Fitting a nanobody to a Butyricicoccus C_GCAxxG_C_C family protein

The nanobody covers a patch of helices and glycine-rich loops on its target, a C_GCAxxG_C_C family protein from Butyricicoccus. This surface offers exposed backbone alongside tyrosine, asparagine and lysine side chains. All structures and binding effects described here, however plausible, are computed rather than measured.

Target sequence: MLKERATEYYNNGYNCAETIIRAANDEYRLGLTEEAMKLCGGFGGGMGCGKACGALCGGISAISAKLIDTKAHETPELRADCTRLVAAFNRILGDTECKNLKAKYYSGSGCLETVLLGCEALESVME

Starting nanobody: QVKLEESGGGSVQTGGSLRLTCAASGRTISNFVVGWFRQAPGKEREFVSGIIPGGDGTGYADSVKGRFTISRDNAKNTVDLQMNSLKPEDTAIYYCAAQVYDDIPLTEKFFDYWGQGTQVTVSS

Here is the predicted structure of the unmutated complex.
Amino acid sequence: MLKERATEYYNNGYNCAETIIRAANDEYRLGLTEEAMKLCGGFGGGMGCGKACGALCGGISAISAKLIDTKAHETPELRADCTRLVAAFNRILGDTECKNLKAKYYSGSGCLETVLLGCEALESVME
Amino acid sequence: QVKLEESGGGSVQTGGSLRLTCAASGRTISNFVVGWFRQAPGKEREFVSGIIPGGDGTGYADSVKGRFTISRDNAKNTVDLQMNSLKPEDTAIYYCAAQVYDDIPLTEKFFDYWGQGTQVTVSS
Repeated sequence: MLKERATEYYNNGYNCAETIIRAANDEYRLGLTEEAMKLCGGFGGGMGCGKACGALCGGISAISAKLIDTKAHETPELRADCTRLVAAFNRILGDTECKNLKAKYYSGSGCLETVLLGCEALESVME
Repeated sequence: QVKLEESGGGSVQTGGSLRLTCAASGRTISNFVVGWFRQAPGKEREFVSGIIPGGDGTGYADSVKGRFTISRDNAKNTVDLQMNSLKPEDTAIYYCAAQVYDDIPLTEKFFDYWGQGTQVTVSS
């Protein structure tokens, strides 16, 4: 399911943001092209500076892909679902900052635990 | 380009300790993920330990957890591996390696820079 897809992508060398958007694209049939998914690559490593977690940003990107037809401000449920994801992410992982999450969850499997907990947060919103 | 050089290898008895040092030159290592890998005779090279920039995130292979400690000293441009409670199974060539990205796996194929290796031999 989402976690199994994410594990496969992450272990094949995709970063946490790329892993989430690719796994979500497959699981929820979002219809994203390779070109579109490349946009998530820069979110890895907390946007290169330990800030917003790449797994969270990948999840935000998945919600955007699911809900937006044309413009974000013409998508009434977008803000609510993104807010729910951030809230679920905070509840499950305890933080949204890559630097803090690395101190908490980084292991011999790299960031995989953060990715899998991020999947759990995303699943709670994408239902 | 960064050059990595391992030191501190040698022979010890079971239960002994060694400290390996990975010294970098050419560039600072402060922004790199640094890993230790080892290769025992007749086996594939395997992950031992890794440390992210900043040093707050560390990872260990299950076989060394609780016995090995990785640390970084950015002022000296080094990463150390303190190996305690050594076993004959720890006998291997130990390699230091570095990669730029801290958001991908600690798998050897993603490491761009490698040292020459230092021998560790643990006798019964």

Numbering runs sequentially along each chain, without an antibody scheme. The binder's CDR3 loop spans target Tyr10 to Gly13, Asn15, Gly44, Gly45, Lys102, Tyr106 and Gly108. Its CDR2 meets target Lys102, Ala103 and Tyr106, and its framework Phe47 rests on target Gly108. Each variant is built from and compared with the current lead, the best design so far.

What happens with P105F, which replaces a CDR3 proline lying against target Tyr10 and Asn11?

Prediction: The variant ranks far worse, and the starting design remains the current lead. No reliable binding arrangement emerges, so the new contacts are unknown. Phenylalanine may be too bulky here, or the loop may need proline's restricted backbone.

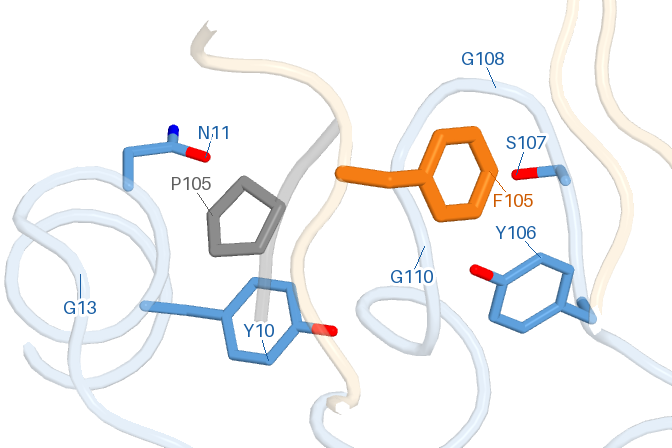
P105F, with the old side chain gray, the new one orange, and target Tyr10, Asn11, Gly13 and Tyr106 among the residues in blue. Each close-up shows one of several predicted models, with close polar atoms joined by dashes; the text counts only contacts that most of the models share.

How does P53V fare, given that this CDR2 proline has no consistent contact with the target?

Prediction: It ranks better and becomes the current lead. Val53 also stays off the target, but binder Leu106 gains contact with target Gly110. The benefit is probably indirect, perhaps because releasing the proline lets CDR2 settle differently.

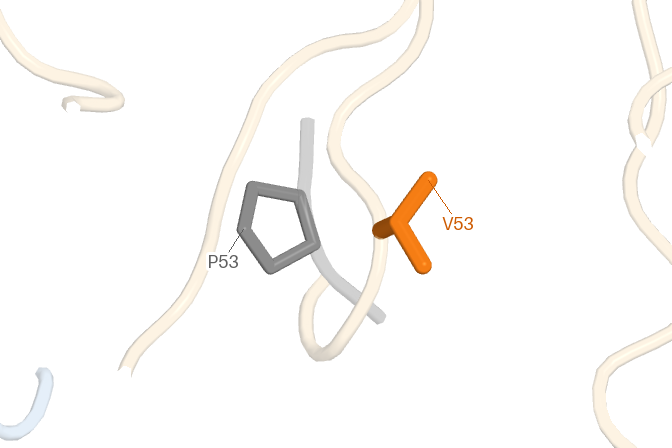
P53V, with no target residue near enough to be drawn.

What does F110H do in CDR3, where the phenylalanine rests on target Asn12 and Gly13?

Prediction: Predicted binding is reduced, and Phe110 stays. His110 only grazes target Asn11, Asn12 and Gly13. Its smaller, more polar ring probably covers the backbone around the glycine less well.

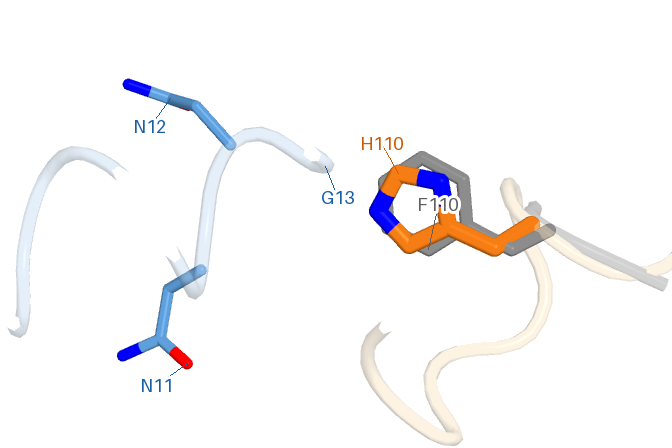
F110H beside target Asn11, Asn12 and Gly13.

Binder Asp103 meets target Asn15, Gly44 and Gly45, hydrogen bonding to the Gly45 backbone, while binder Pro105 touches target Tyr10, Asn11 and Gly13. What follows from D103L/P105D?

Prediction: The pair underperforms badly in silico and is dropped. The binder cannot be placed on the target with confidence. Leucine cannot make aspartate's side-chain hydrogen bond, and aspartate lacks proline's rigidity, so either substitution, or both, could be responsible.

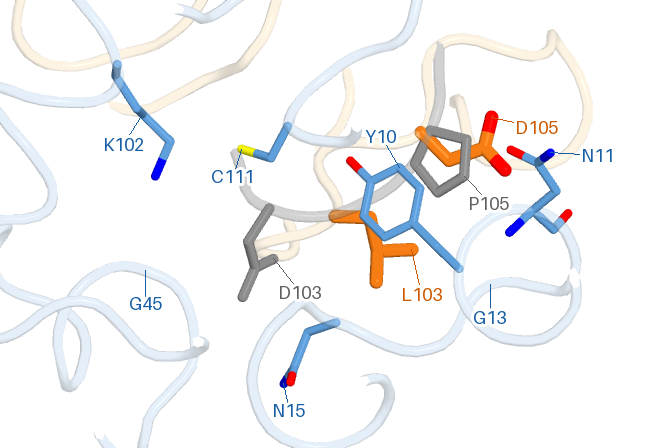
D103L/P105D laid onto the earlier design's pose, near target Tyr10, Asn11, Asn15 and Gly45.

Gly59 in the binder's CDR2 brushes target Ser107 and Gly108. How does G59L compare?

Prediction: It is expected to hurt greatly, so the glycine stays. Leu59 presses on target Tyr106 and Ser107, and CDR3 gains backbone hydrogen bonds to target Tyr10 and Tyr106 and a contact with target Ser109. However, binder Phe47, Ile52 and Asp56 lose their respective contacts with target Gly108, Lys102 and Ala103. The added bulk seems to shift the binder into a poorer fit.

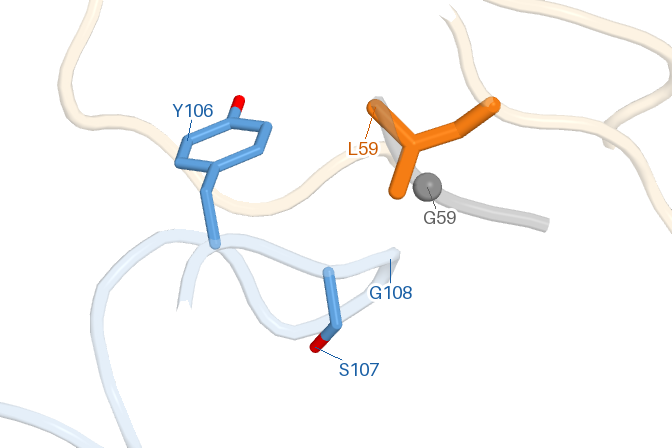
G59L beside target Tyr106, Ser107 and Gly108.

Binder Ile52, also in CDR2, sits against target Lys102 and Tyr106. What is the effect of I52T?

Prediction: The variant ranks worse and is set aside. Thr52 keeps both partners, and binder Asp56 picks up target Lys99. A smaller, polar side chain probably suits the tyrosine ring and the lysine's hydrocarbon stem less well.

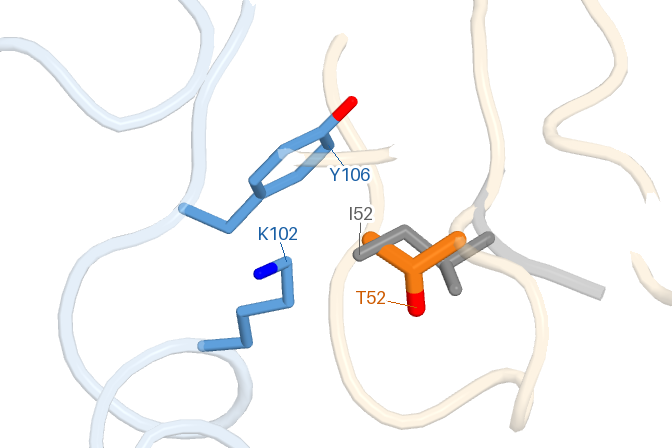
I52T with target Lys102 and Tyr106.

And I52V, at the same contact with target Lys102 and Tyr106?

Prediction: It underperforms in silico, leaving Ile52 in place. Val52 still reaches both target residues. Because valine is nonpolar, polarity alone cannot explain both results; isoleucine's extra carbon likely gives a closer fit.

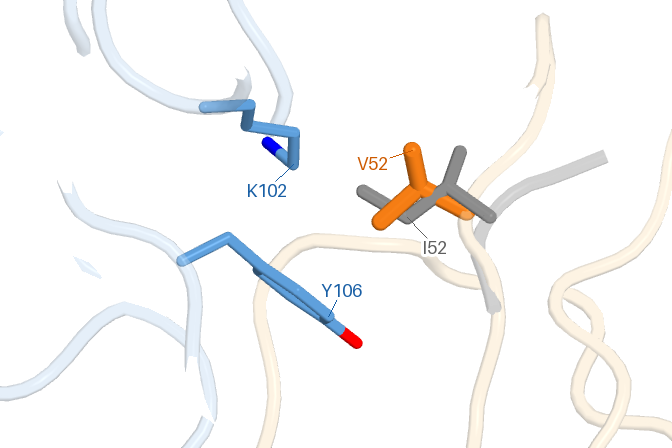
I52V with target Lys102 and Tyr106.

Binder Gly57 in CDR2 lightly touches target Lys102 and Tyr106, while Val100 in CDR3 has no regular target partner. How does G57V/V100E perform?

Prediction: Predicted binding is sharply reduced, and neither substitution is kept. Val57 lies against target Lys102 and Tyr106, Glu100 finds no stable partner, and binder Asp56 loses target Ala103. This variant alone cannot apportion the cost.

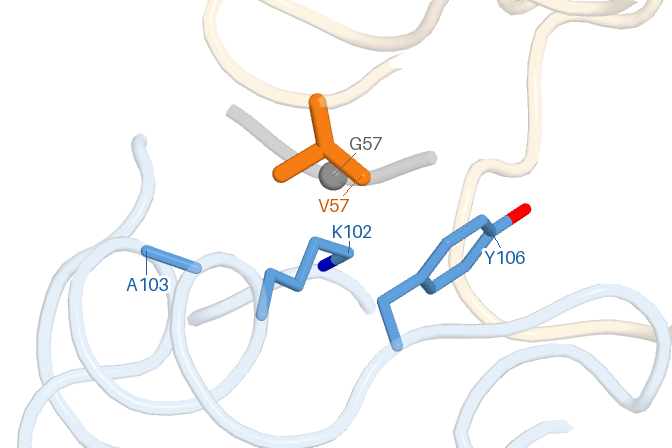
G57V from this pair, near target Lys102, Ala103 and Tyr106.

What does G57V do alone, replacing that light contact with target Lys102 and Tyr106?

Prediction: It ranks worse and is dropped. Val57 meets target Tyr106, and CDR3 gains the same contacts as with G59L. Binder Phe47, Asp56 and Asp102 lose packing against target Gly108, Ala103 and Lys102 respectively, suggesting that valine displaces the binder. The milder penalty implies that V100E adds its own cost to the previous pair.

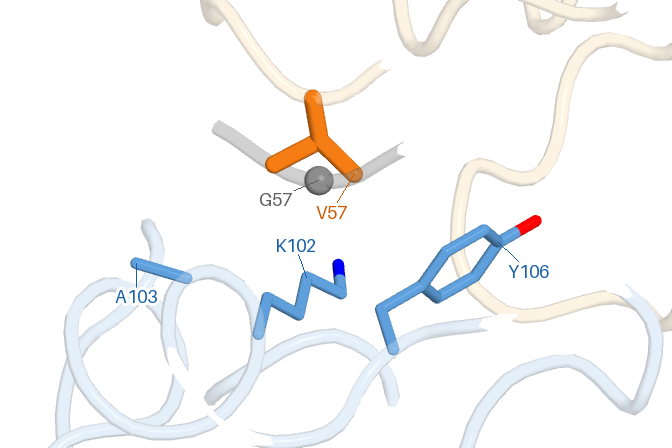
G57V alone, near target Lys102, Ala103 and Tyr106.

Binder Asn31 in CDR1 makes no lasting target contact, and Ile104 in CDR3 hydrogen bonds through its backbone to target Tyr10. What comes of N31D/I104G?

Prediction: Predicted binding is essentially unchanged, and the current lead stands. Asp31 stays off the target, and Gly104 keeps the hydrogen bond, which needs no side chain. Binder Asp103 gains a backbone hydrogen bond to target Tyr10 but leaves target Asn15, while binder Asp102 loses its backbone bond to target Lys102. These changes may roughly cancel.

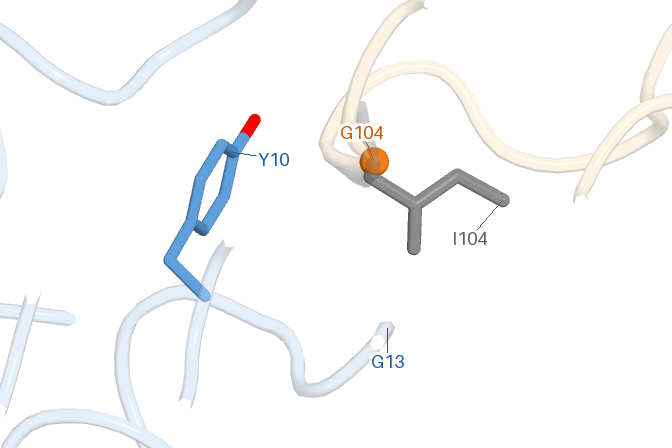
I104G from N31D/I104G, beside target Tyr10 and Gly13.

How does G57Y/F110Q fare, replacing the glycine that skims target Lys102 and Tyr106 and the ring that covers target Asn12 and Gly13?

Prediction: The combination is expected to hurt and is not kept. Tyr57 rests on target Tyr106 and Ser107, while Gln110 only brushes target Asn11 and Gly13. Gains and losses elsewhere match those of G59L. Crowding in CDR2 and loss of the CDR3 ring could both contribute.

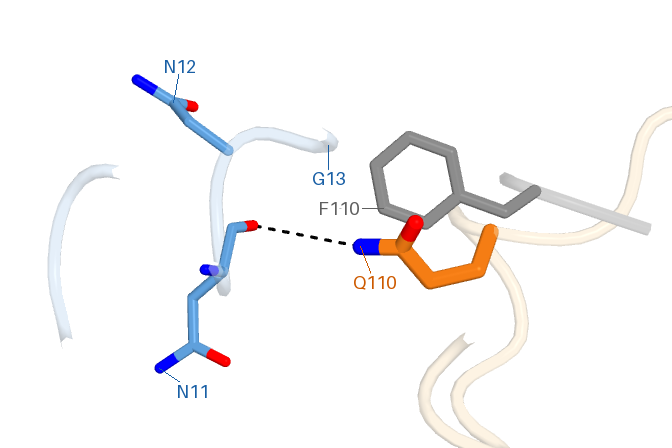
F110Q beside target Asn11, Asn12 and Gly13.

Binder Val34 in CDR1 has no consistent target contact, while binder Ile104 has its backbone bond to target Tyr10. What is the result of V34I/I104G?

Prediction: It outperforms the current lead in silico and replaces it, carrying P53V along. Ile34 stays off the target and Gly104 keeps the bond. Binder Asp103 adds a backbone bond to target Tyr10 but leaves target Asn15 and Gly44, and binder Asp102 loses its backbone bond to target Lys102. Glycine may let CDR3 adjust while isoleucine improves packing within the nanobody. Neither is tested alone, and the neutral N31D/I104G result suggests that the accompanying substitution matters.

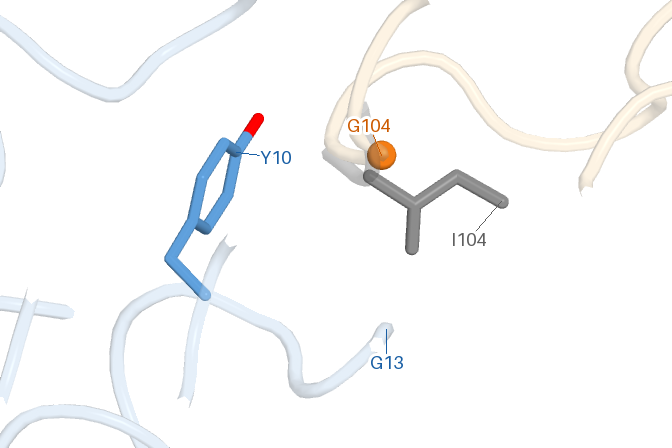
I104G from V34I/I104G, beside target Tyr10 and Gly13.

In this new background, binder Gly57 still grazes target Lys102 and Tyr106. What does G57V do here?

Prediction: It ranks far worse, and the glycine is retained. Val57 holds no stable target contact, while binder Asp56 and Asp102 lose packing against target Ala103 and Lys102 respectively. CDR2 may need a close approach or a backbone shape that valine disfavors.

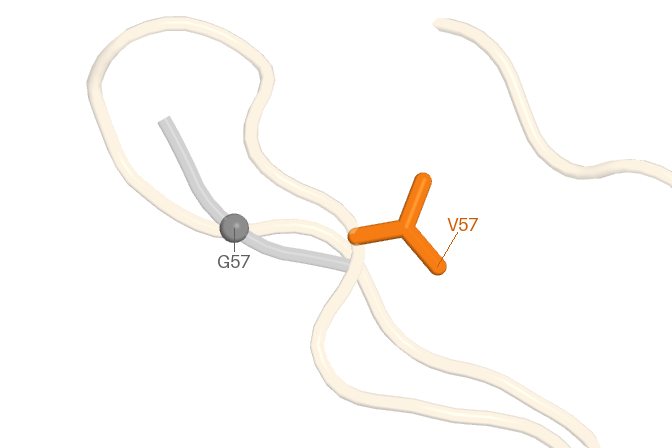
G57V with the old binder laid onto the new pose and no target residue drawn.

Binder Thr58 in CDR2 makes only glancing contact with target Tyr106 and Ser107. How does T58A compare?

Prediction: It ranks about the same and is not adopted. Ala58 skims the same residues, suggesting that threonine's hydroxyl and methyl groups contribute little here.

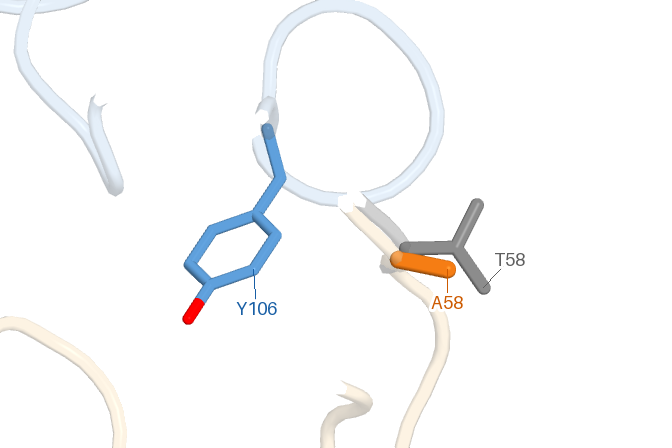
T58A beside target Tyr106.

Binder Gly55 in CDR2 has no regular target partner, and binder Gly57 lightly meets target Lys102 and Tyr106. What happens with G55Y/G57I?

Prediction: Predicted binding is reduced, so the current lead holds. Tyr55 hydrogen bonds to the backbone of target Gly50 and lies against target Lys99 and Lys102, while Ile57 contacts target Lys102, Ala103 and Tyr106. CDR3 regains the contacts lost with V34I/I104G, but binder Asp56 again loses target Ala103. That loss accompanies every replacement of binder Gly57, making G57I the likelier cause, although G55Y is never tested separately.

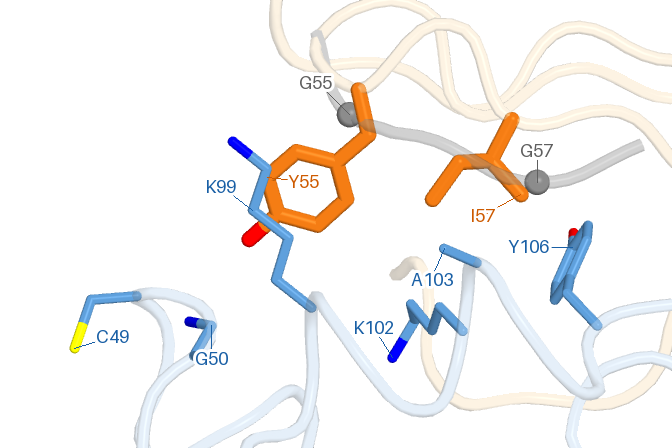
G55Y/G57I near target Gly50, Lys99, Lys102, Ala103 and Tyr106.

The best design overall is V34I/P53V/I104G. It ranks better than the start, and its interface is predicted with confidence.

Final nanobody: QVKLEESGGGSVQTGGSLRLTCAASGRTISNFVIGWFRQAPGKEREFVSGIIVGGDGTGYADSVKGRFTISRDNAKNTVDLQMNSLKPEDTAIYYCAAQVYDDGPLTEKFFDYWGQGTQVTVSS

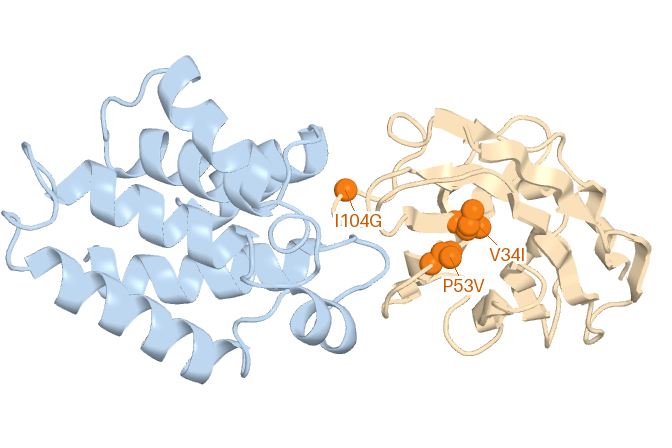
The final complex, with the target pale blue, the binder pale orange and side chains that differ from the start as orange spheres.

The predictions favor a close fit over extra bulk. In CDR3, they favor keeping Pro105 against target Tyr10, Asn11 and Gly13, and the nonpolar ring of Phe110 over target Asn12 and Gly13. The modelled interface also uses binder Asp102 for a salt bridge to target Lys102, binder Asp103 for a hydrogen bond to the target's Gly45 backbone, and the binder's hydrophobic Phe47 and Leu106 around target Gly108, though none of these is varied alone. Binder position 104 bonds through its backbone and tolerates glycine.

In CDR2, the predictions favor a full-sized isoleucine at 52 against target Lys102 and Tyr106, valine over proline at 53, and glycines at 57 and 59, which appear to keep binder Asp56 against target Ala103. They argue against shrinking binder Ile52, making position 110 polar, replacing Pro105, or putting bulky side chains at 57 or 59, even when those create new contacts.